# Designing a nanobody against a GCN5-related N-acetyltransferase

The target is a GCN5-related N-acetyltransferase from Flavobacteriaceae.

Target sequence: MKIIAETNRLILRNITESDAQDLFELDSNPKVHEFLGNNPVKHIDECKAYINSIKEQYKSSGMGRIAVIKKDTHEFIGWSGIKYEQNLRKEFNYYDMGYRLKEKFWGKGYATEAALASLDYGFKDLKLEEINAAADINHIASNTILKKIGMEHSGTFEYKGTVCNWYKIINSIP

Starting nanobody, numbered sequentially rather than by an antibody scheme: EVQLVESGGGVVQPGGSLRLSCVASRIDLSSYYRAWYRQTPGNQRDWLATILFSGITLYADSVKGRFTVSRDNAKNTVYLQMNSLRPEDTALYYCRDLIYDYWGQGTLVTVSS

In silico complex, binder last:
């Protein structure tokens, strides 16, 4: 198990096969998918396949989504991190900051904490110059967090009938 | 409970400089993620700069090259050095702890000829 980052309340580590049940709990919840196309997973095998794709991302790009673990309870609360995204924007590939937490952990500042730690890792350890994010324009909570962590709104785009806000943050001295 | 106290605001002519300080009186261990914001009357608070755990600093385009954030961990203090000030920089300046979401009360900066 590789620890990627640590905060006051969280440990961020690589996702492993042992996370399949927690990912199923996360991604089978319709409220979690409300602004992600309303297509929650129906079977744990989808989560096992997702884990395999994440491990392939680690190998191919040196980065990918990582598990967010509550330090005091050791609970898996969701995922965060930087992914090399190749399929959301037709015009270009980019380094995507994203996060997704179990509903019971919402409203406690964990998403902000995980996102800030992920940005720090991306800029310091991965040496990235620019990190981007996208959120459904109607997802108030996600847009609020992206602005809070210092990402600047840089336009909109449409993806599969959904209008998304586009965000950017630049470290000019990687 | 934690208090963030901003200081260093004042009246300055265009082209001048000011250094703001944000002191945490009771930060337990999570003060490594602080940010500066500013607010003009009738508007939302605008993000200006963030200092991350590693010491990496990030800036809004409107202040990049003119403002510098730094940190002195021994004093639990984050600074905002503001150079080449313009009338549009006139605002109430806030410090924020991003992890626990605490705000200071603000320090007023007025840039006027």
């Amino acid at each position: 198990m590789k620890i990627i980052a640590e905060t006051n309340r969280l440990i961020l580590r690589n996702i492993t096969e042992s996370d399949a049940q927690d990912l199923f709990e996360l991604d089978s919840n319709p409220k979690v998918h409300e602004f992600l196309g309303n297509n929650p997973v129906k079977h744990i095998d989808e989560c096992k396949a997702y884990i395999n794709s994440i491990k392939e991302q680690y190998k191919s790009s040196g980065m990918g989504r990582i598990a967010v673990i509550k330090k005091d309870t050791h609970e898996f609360i969701g995922w965060s991190g930087i992914k090399y995204e190749q399929n959301l924007r037709k015009e270009f590939n980019y380094y995507d900051m994203g996060y997704r937490l179990k509903e019971k952990f919402w409203g406690k500042g964990y998403a902000t904490e995980a996102a800030l730690a992920s940005l720090d890792y991306g800029f310091k350890d991965l040496k990235l110059e620019e990190i981007n994010a996208a959120a459904d324009i109607n997802h108030i909570a996600s847009n609020t967090i992206l602005k809070k962590i210092g990402m600047e709104h840089s336009g909109t785009f449409e993806y599969k009938g959904t209008v998304c806000n586009w965000y950017k943050i630049i470290n000019s001295i990687p | 409970e934690v208090q963030l106290v901003e200081s260093g605001g004042g009246v300055v002519q265009p082209g001048g400089s000011l250094r703001l300080s944000c002191v945490a009186s009771r930060i337990d261990l999570s003060s490594y993620y602080r940010a500066w914001y500013r607010q003009t009357p009738g508007n939302q608070r605008d993000w200006l700069a963030t200092i991350l755990f590693s010491g990496i600093t990030l800036y809004a385009d409107s202040v990049k090259g003119r403002f510098t954030v730094s940190r002195d961990n021994a004093k639990n203090t984050v600074y905002l050095q503001m150079n080449s000030l313009r009338p549009e920089d006139t605002a109430l300046y806030y410090c924020r702890d991003l992890i626990y979401d605490y705000w200071g009360q603000g320090t007023l900066v007025t840039v006027s000829s």

Every complex here is a computed model, and every binding outcome is a prediction rather than a measurement.

## CDR3

What happens when the binder's CDR3 takes two swaps, L to G at position 98 and D to N at position 101? The candidate ranks far lower than the starting design, which remains the current lead. In that design, L98 rests against target L116 and K148 and hydrogen-bonds to K148 through its backbone, while D101 forms a salt bridge with the same lysine. Glycine removes a hydrophobic side chain and asparagine removes a negative charge. Either loss could matter, but the candidate has no reliable binding pose to inspect.

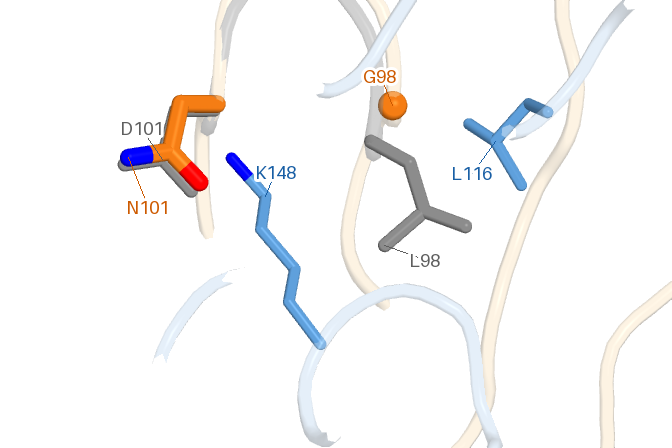
L to G at position 98 and D to N at position 101 beside target L116 and K148, with old side chains in gray, new ones in orange and target residues in blue. In every panel, a dashed line is a polar contact in that particular model; the description keeps to bonds found in a majority of the models.

## The flanks of CDR2

How does the binder fare with L to F at position 52 and L to T at position 58? Computed binding goes up, and this candidate becomes the current lead. Where L52 touched only target D120, F52 also reaches L116, L119 and I169. The smaller T58 keeps target I169 but lets go of F123 and N171. Elsewhere, binder Y33 gains a hydrogen bond to target D120, while binder Y37 loses its bond to the backbone of target K148. The larger ring plausibly fills a hydrophobic patch better, though neither swap can be credited alone.

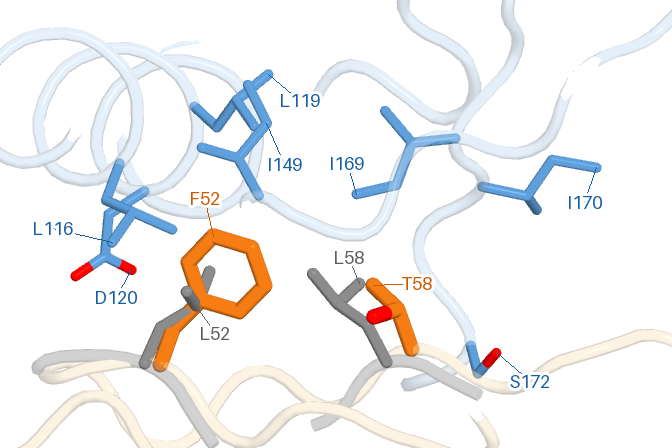
L to F at position 52 and L to T at position 58, with target residues including L116, L119, D120 and I169.

What about changing that new threonine, T to Q at position 58? This swap is expected to reduce affinity sharply, so T58 stays. Glutamine still touches target I169 and adds a hydrogen bond to the backbone of I170. However, binder T57 loses its backbone pairing with target S172, and binder F52 and I56 lose touch with target I169 and N171, respectively. The longer side chain seems to gain its bond at the expense of its neighbours' fit.

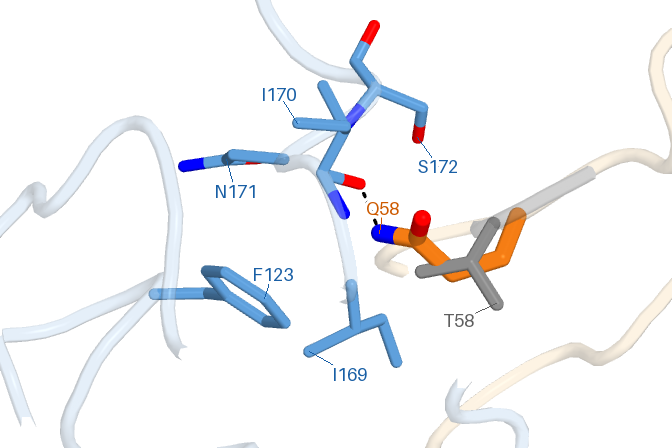
T to Q at position 58, with target F123 and the stretch from I169 to S172.

## CDR1

Does S to N at position 31, in the binder's CDR1, make a difference? It ranks higher and is carried forward in the current lead. Serine had no lasting contact with the target, whereas asparagine lies against target T7 and uses its backbone to hydrogen-bond with N8. A foothold on this target loop appears to outweigh some losses in CDR2, where F52 leaves target L116 and I169, and F53 loses its backbone bond to target D120.

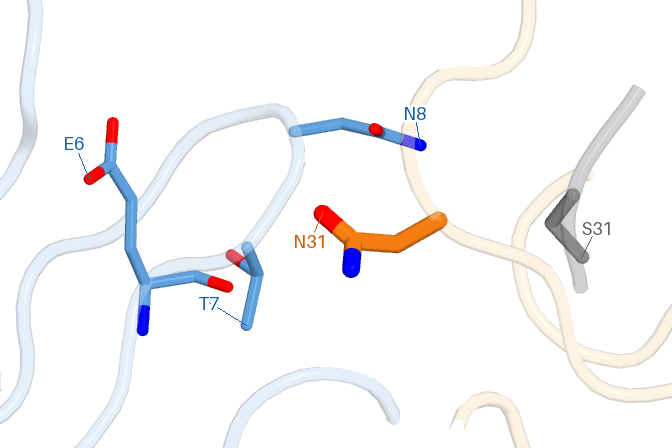
S to N at position 31, beside target E6, T7 and N8.

And one residue along, what does Y to S at position 32 do? Computed binding is essentially unchanged, and the current lead keeps its tyrosine. Neither side chain makes steady contact with the target, which may explain why so large a change in size is tolerated. Binder N31 loses its backbone bond to target N8 without an evident cost.

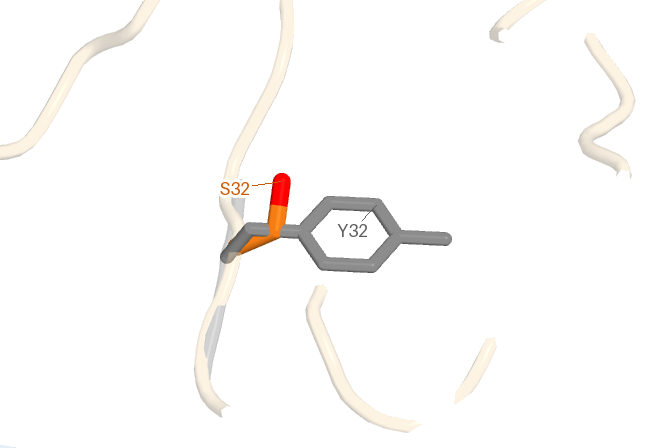
Y to S at position 32, with no target residue near enough to draw.

## CDR2 and the loops around it

Suppose CDR2 takes S to N at position 54 and T to S at position 57: what follows? The candidate is expected to be a much weaker binder, and both swaps are dropped. In the current lead, S54 hydrogen-bonds to target D120 through both backbone and side chain and sits against K124, while binder T57 pairs its backbone with that of target S172. After the swaps, the binder cannot be placed with confidence. Asparagine may be too long for serine's bonding geometry, or losing threonine's branch may loosen the backbone pairing.

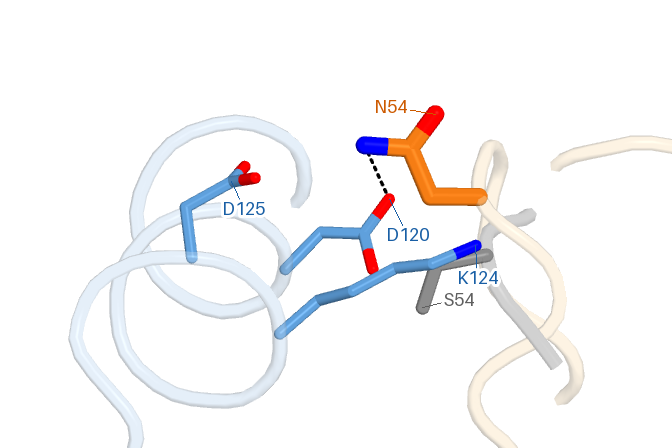
S to N at position 54, with target D120, K124 and D125.

Where does a candidate land with S to K at position 30, in CDR1, and Y to M at position 59, in CDR2? It ranks better and takes over as the current lead. The swapped residues' own contacts do not explain why. S30 hydrogen-bonded to target N8, which K30 only grazes, and Y59 leaned on target S172, whereas M59 merely brushes E152, I170 and S172. The benefit may be indirect: binder N31 gains a side-chain hydrogen bond to target N8, binder T57 gains one to the backbone of target S172, and binder I56 now meets target K124.

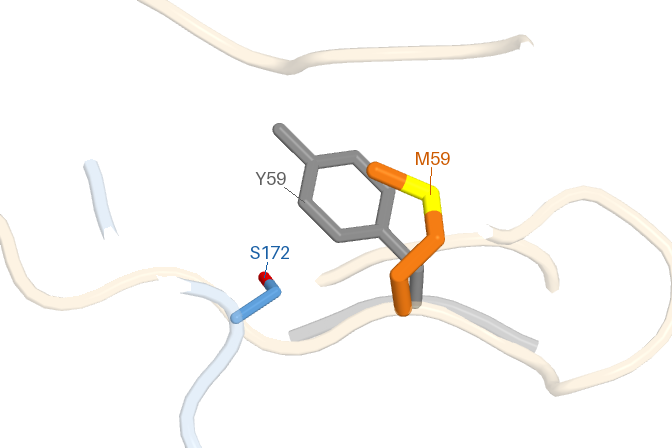
Y to M at position 59, next to target S172.

What comes of two aromatic swaps, G to F at position 55 in CDR2 and R to Y at position 96 in CDR3? Computed binding goes down steeply, and neither is kept. G55 had no steady partner, and F55 only skims target I173. R96 lay against target K148 despite their shared positive charge; tyrosine removes that repulsion but hardly reaches the lysine. Hydrogen bonds from binder N31 to target N8 and from binder D61 to target E152 also disappear. Lost packing at 96 or lost glycine flexibility at 55 could be responsible.

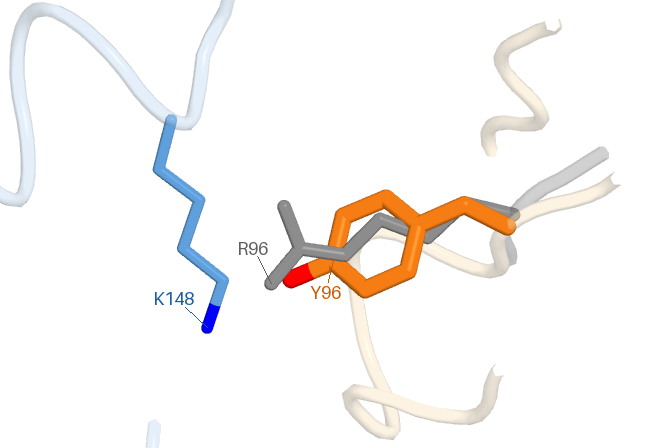
R to Y at position 96, next to target K148.

How do K to R at position 30 and I to R at position 56 play out? Together they rank far worse, leaving the current lead in place. Binder K30's faint touch on target N8 gives way to no steady contact at all. I56 nestled against target F123, K124 and N171; R56 keeps the first two, reaches I173 and hydrogen-bonds to N171. Those contacts look reasonable, but the binder's pose shifts, suggesting that a long, charged side chain may not fit here without disturbing the wider interface.

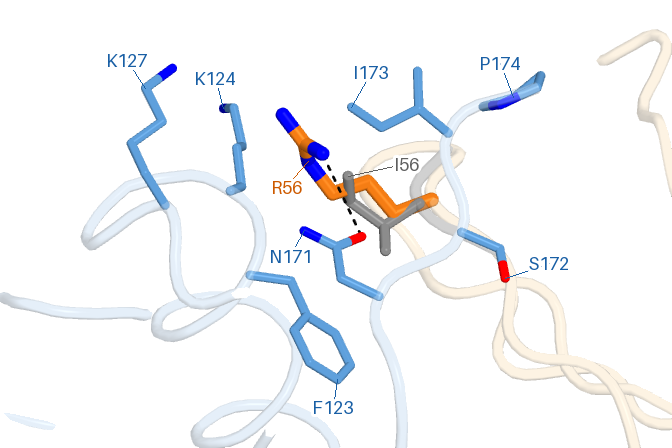
I to R at position 56, with target F123, K124, K127 and the loop from N171 to P174.

Does it matter if CDR1 loses a hydroxyl group, through Y to F at position 33? The swap is expected to reduce affinity greatly, so tyrosine is retained. The ring still lies against target L116 and D120, but the hydrogen bond to D120 is gone. Other contacts go too: binder N31's bond to target N8, binder F52's packing against target F123, and binder T57's side-chain bond to the backbone of target S172. Because this swap comes alone, it is good evidence that the hydroxyl helps hold the modelled interface in register.

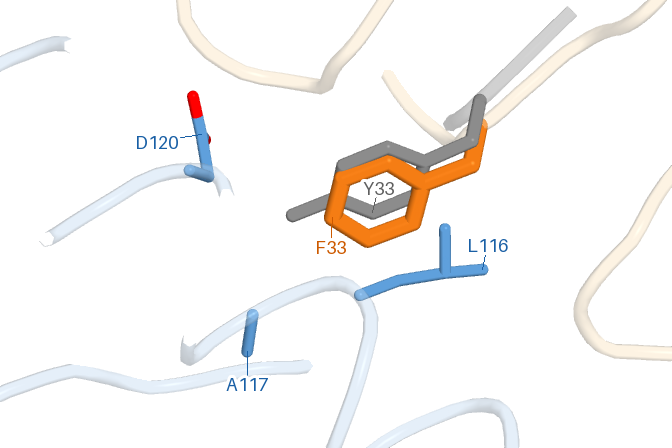
Y to F at position 33, with target L116, A117 and D120.

What is the effect of M to P at position 59, in CDR2, with D to I at position 101, in CDR3? This candidate ranks far below the current lead and is set aside. Binder M59 touched the target only lightly, while D101 formed the salt bridge with target K148; no dependable pose emerges for their replacements. Isoleucine cannot pair with a charge, and proline restricts the backbone and removes its amide hydrogen, so either swap could account for the fall.

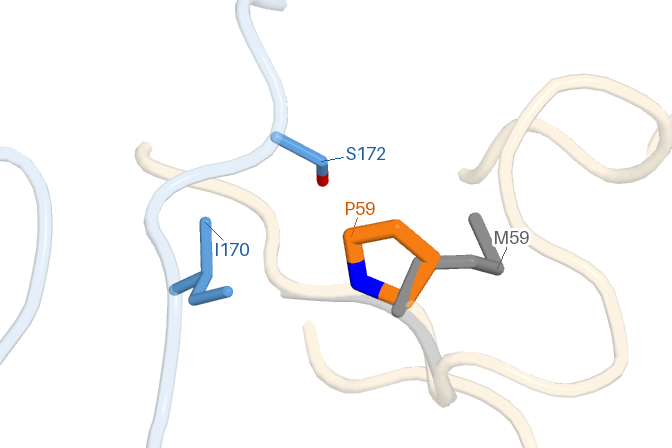
M to P at position 59, near target I170 and S172.

## Around the CDR2 turn

What if F to L at position 52 restores the original residue, alongside S to D at position 54? A far weaker binder is expected, and the current lead stands. Its F52 covers target L119, D120 and F123, and its S54 hydrogen-bonds to D120. The candidate's placement is too uncertain to assign new contacts. Aspartate would put a negative charge beside target D120, and leucine would offer less hydrophobic surface, so both are plausible causes.

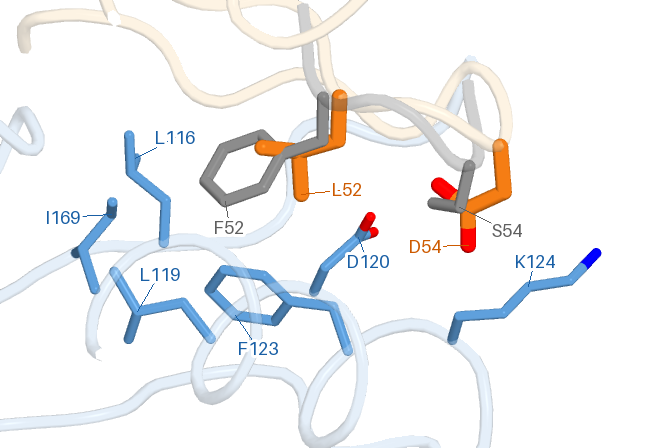
F to L at position 52 and S to D at position 54, with target residues including L119, D120, F123 and K124.

How does the binder respond to I to V at position 56, in CDR2, and D to E at position 101, in CDR3? It ranks about level with the current lead, and the swaps are not adopted. Valine keeps isoleucine's contacts with target F123 and K124 but no longer reaches N171. Glutamate preserves the salt bridge with target K148 and also lies against it. Each swap retains the old residue's chemistry, which probably explains the tolerance.

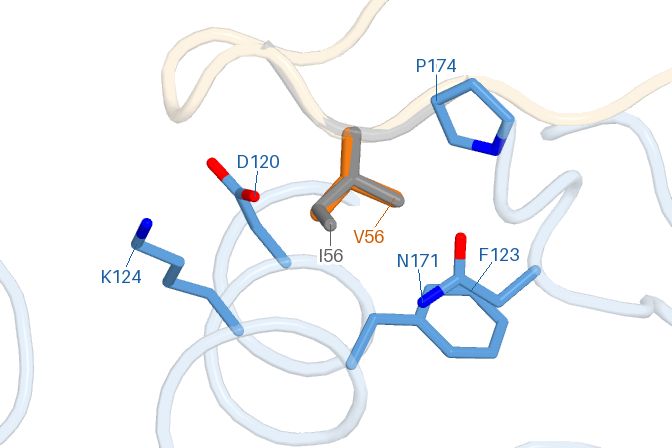
I to V at position 56, with target residues including F123, K124 and N171.

Where do S to I at position 54 and G to E at position 55 leave the binder? Computed binding falls a long way, and the pair is discarded. The model finds no convincing arrangement for this complex. Isoleucine lacks the hydroxyl that S54 offers to target D120. G55 has no steady target contact, but glycine can adopt turn conformations that glutamate finds difficult, so the loop's shape may suffer as well.

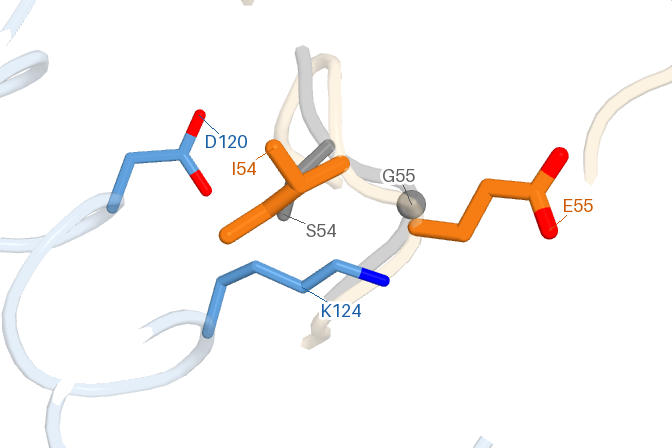
S to I at position 54 and G to E at position 55, with target D120 and K124.

What results from F to Y at position 52 with S to G at position 54? The candidate ranks much lower, so the current lead is unchanged. With no trustworthy pose, the explanation rests on the old contacts. Tyrosine would add a polar group where F52 meets target L119, D120 and F123, a largely hydrophobic patch. Glycine would give up serine's side-chain bond to target D120 and make the loop more flexible.

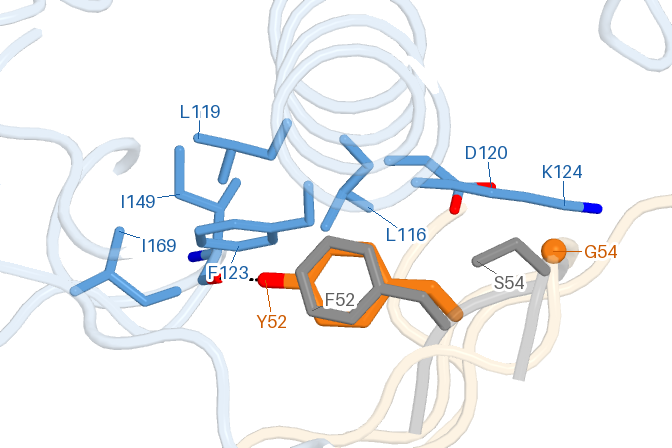
F to Y at position 52 and S to G at position 54, with target residues including L119, D120, F123 and K124.

## The whole interface

The best design overall carries five swaps: S to K at position 30, S to N at 31, L to F at 52, L to T at 58 and Y to M at 59. It ranks far higher than the starting nanobody, and its interface is predicted with confidence.

Final sequence: EVQLVESGGGVVQPGGSLRLSCVASRIDLKNYYRAWYRQTPGNQRDWLATIFFSGITTMADSVKGRFTVSRDNAKNTVYLQMNSLRPEDTALYYCRDLIYDYWGQGTLVTVSS

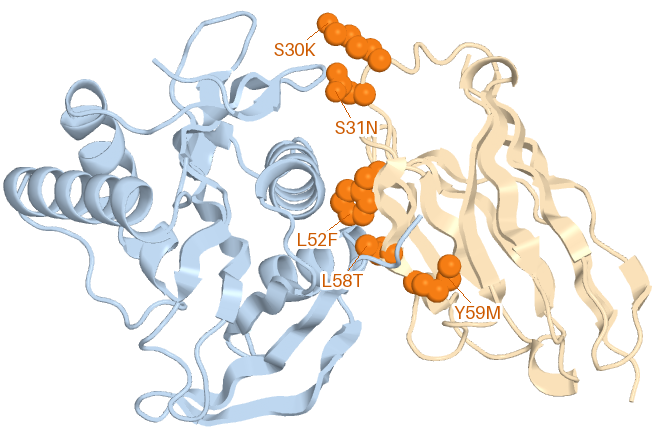
The final complex, with the target in pale blue, the binder in pale orange and the side chains that differ from the start as orange spheres.

The predictions favor a binder that offers neutral hydrogen-bond donors to target D120. Tyrosine at binder position 33 has the clearest support. Serine at 54 also looks important, since every candidate replacing it ranks far lower, though each carries a second swap. Around these, the models favor phenylalanine at 52 against target L119 and F123, a branched hydrophobic residue at 56 against target F123 and K124, and a compact threonine at 58 against target I169.

Further out, they favor asparagine at binder position 31 for target T7 and N8, threonine at 57 for target S172, leucine at 98 for target L116, and an acidic residue at 101 for target K148. Binder K30 and M59 seem to help indirectly, and their shares cannot be separated.

The predictions argue most directly against removing the hydroxyl at 33 or placing glutamine at 58. Paired swaps also suggest avoiding replacements for glycine at 55, arginine in place of isoleucine at 56, proline at 59, and loss of the negative charge at 101.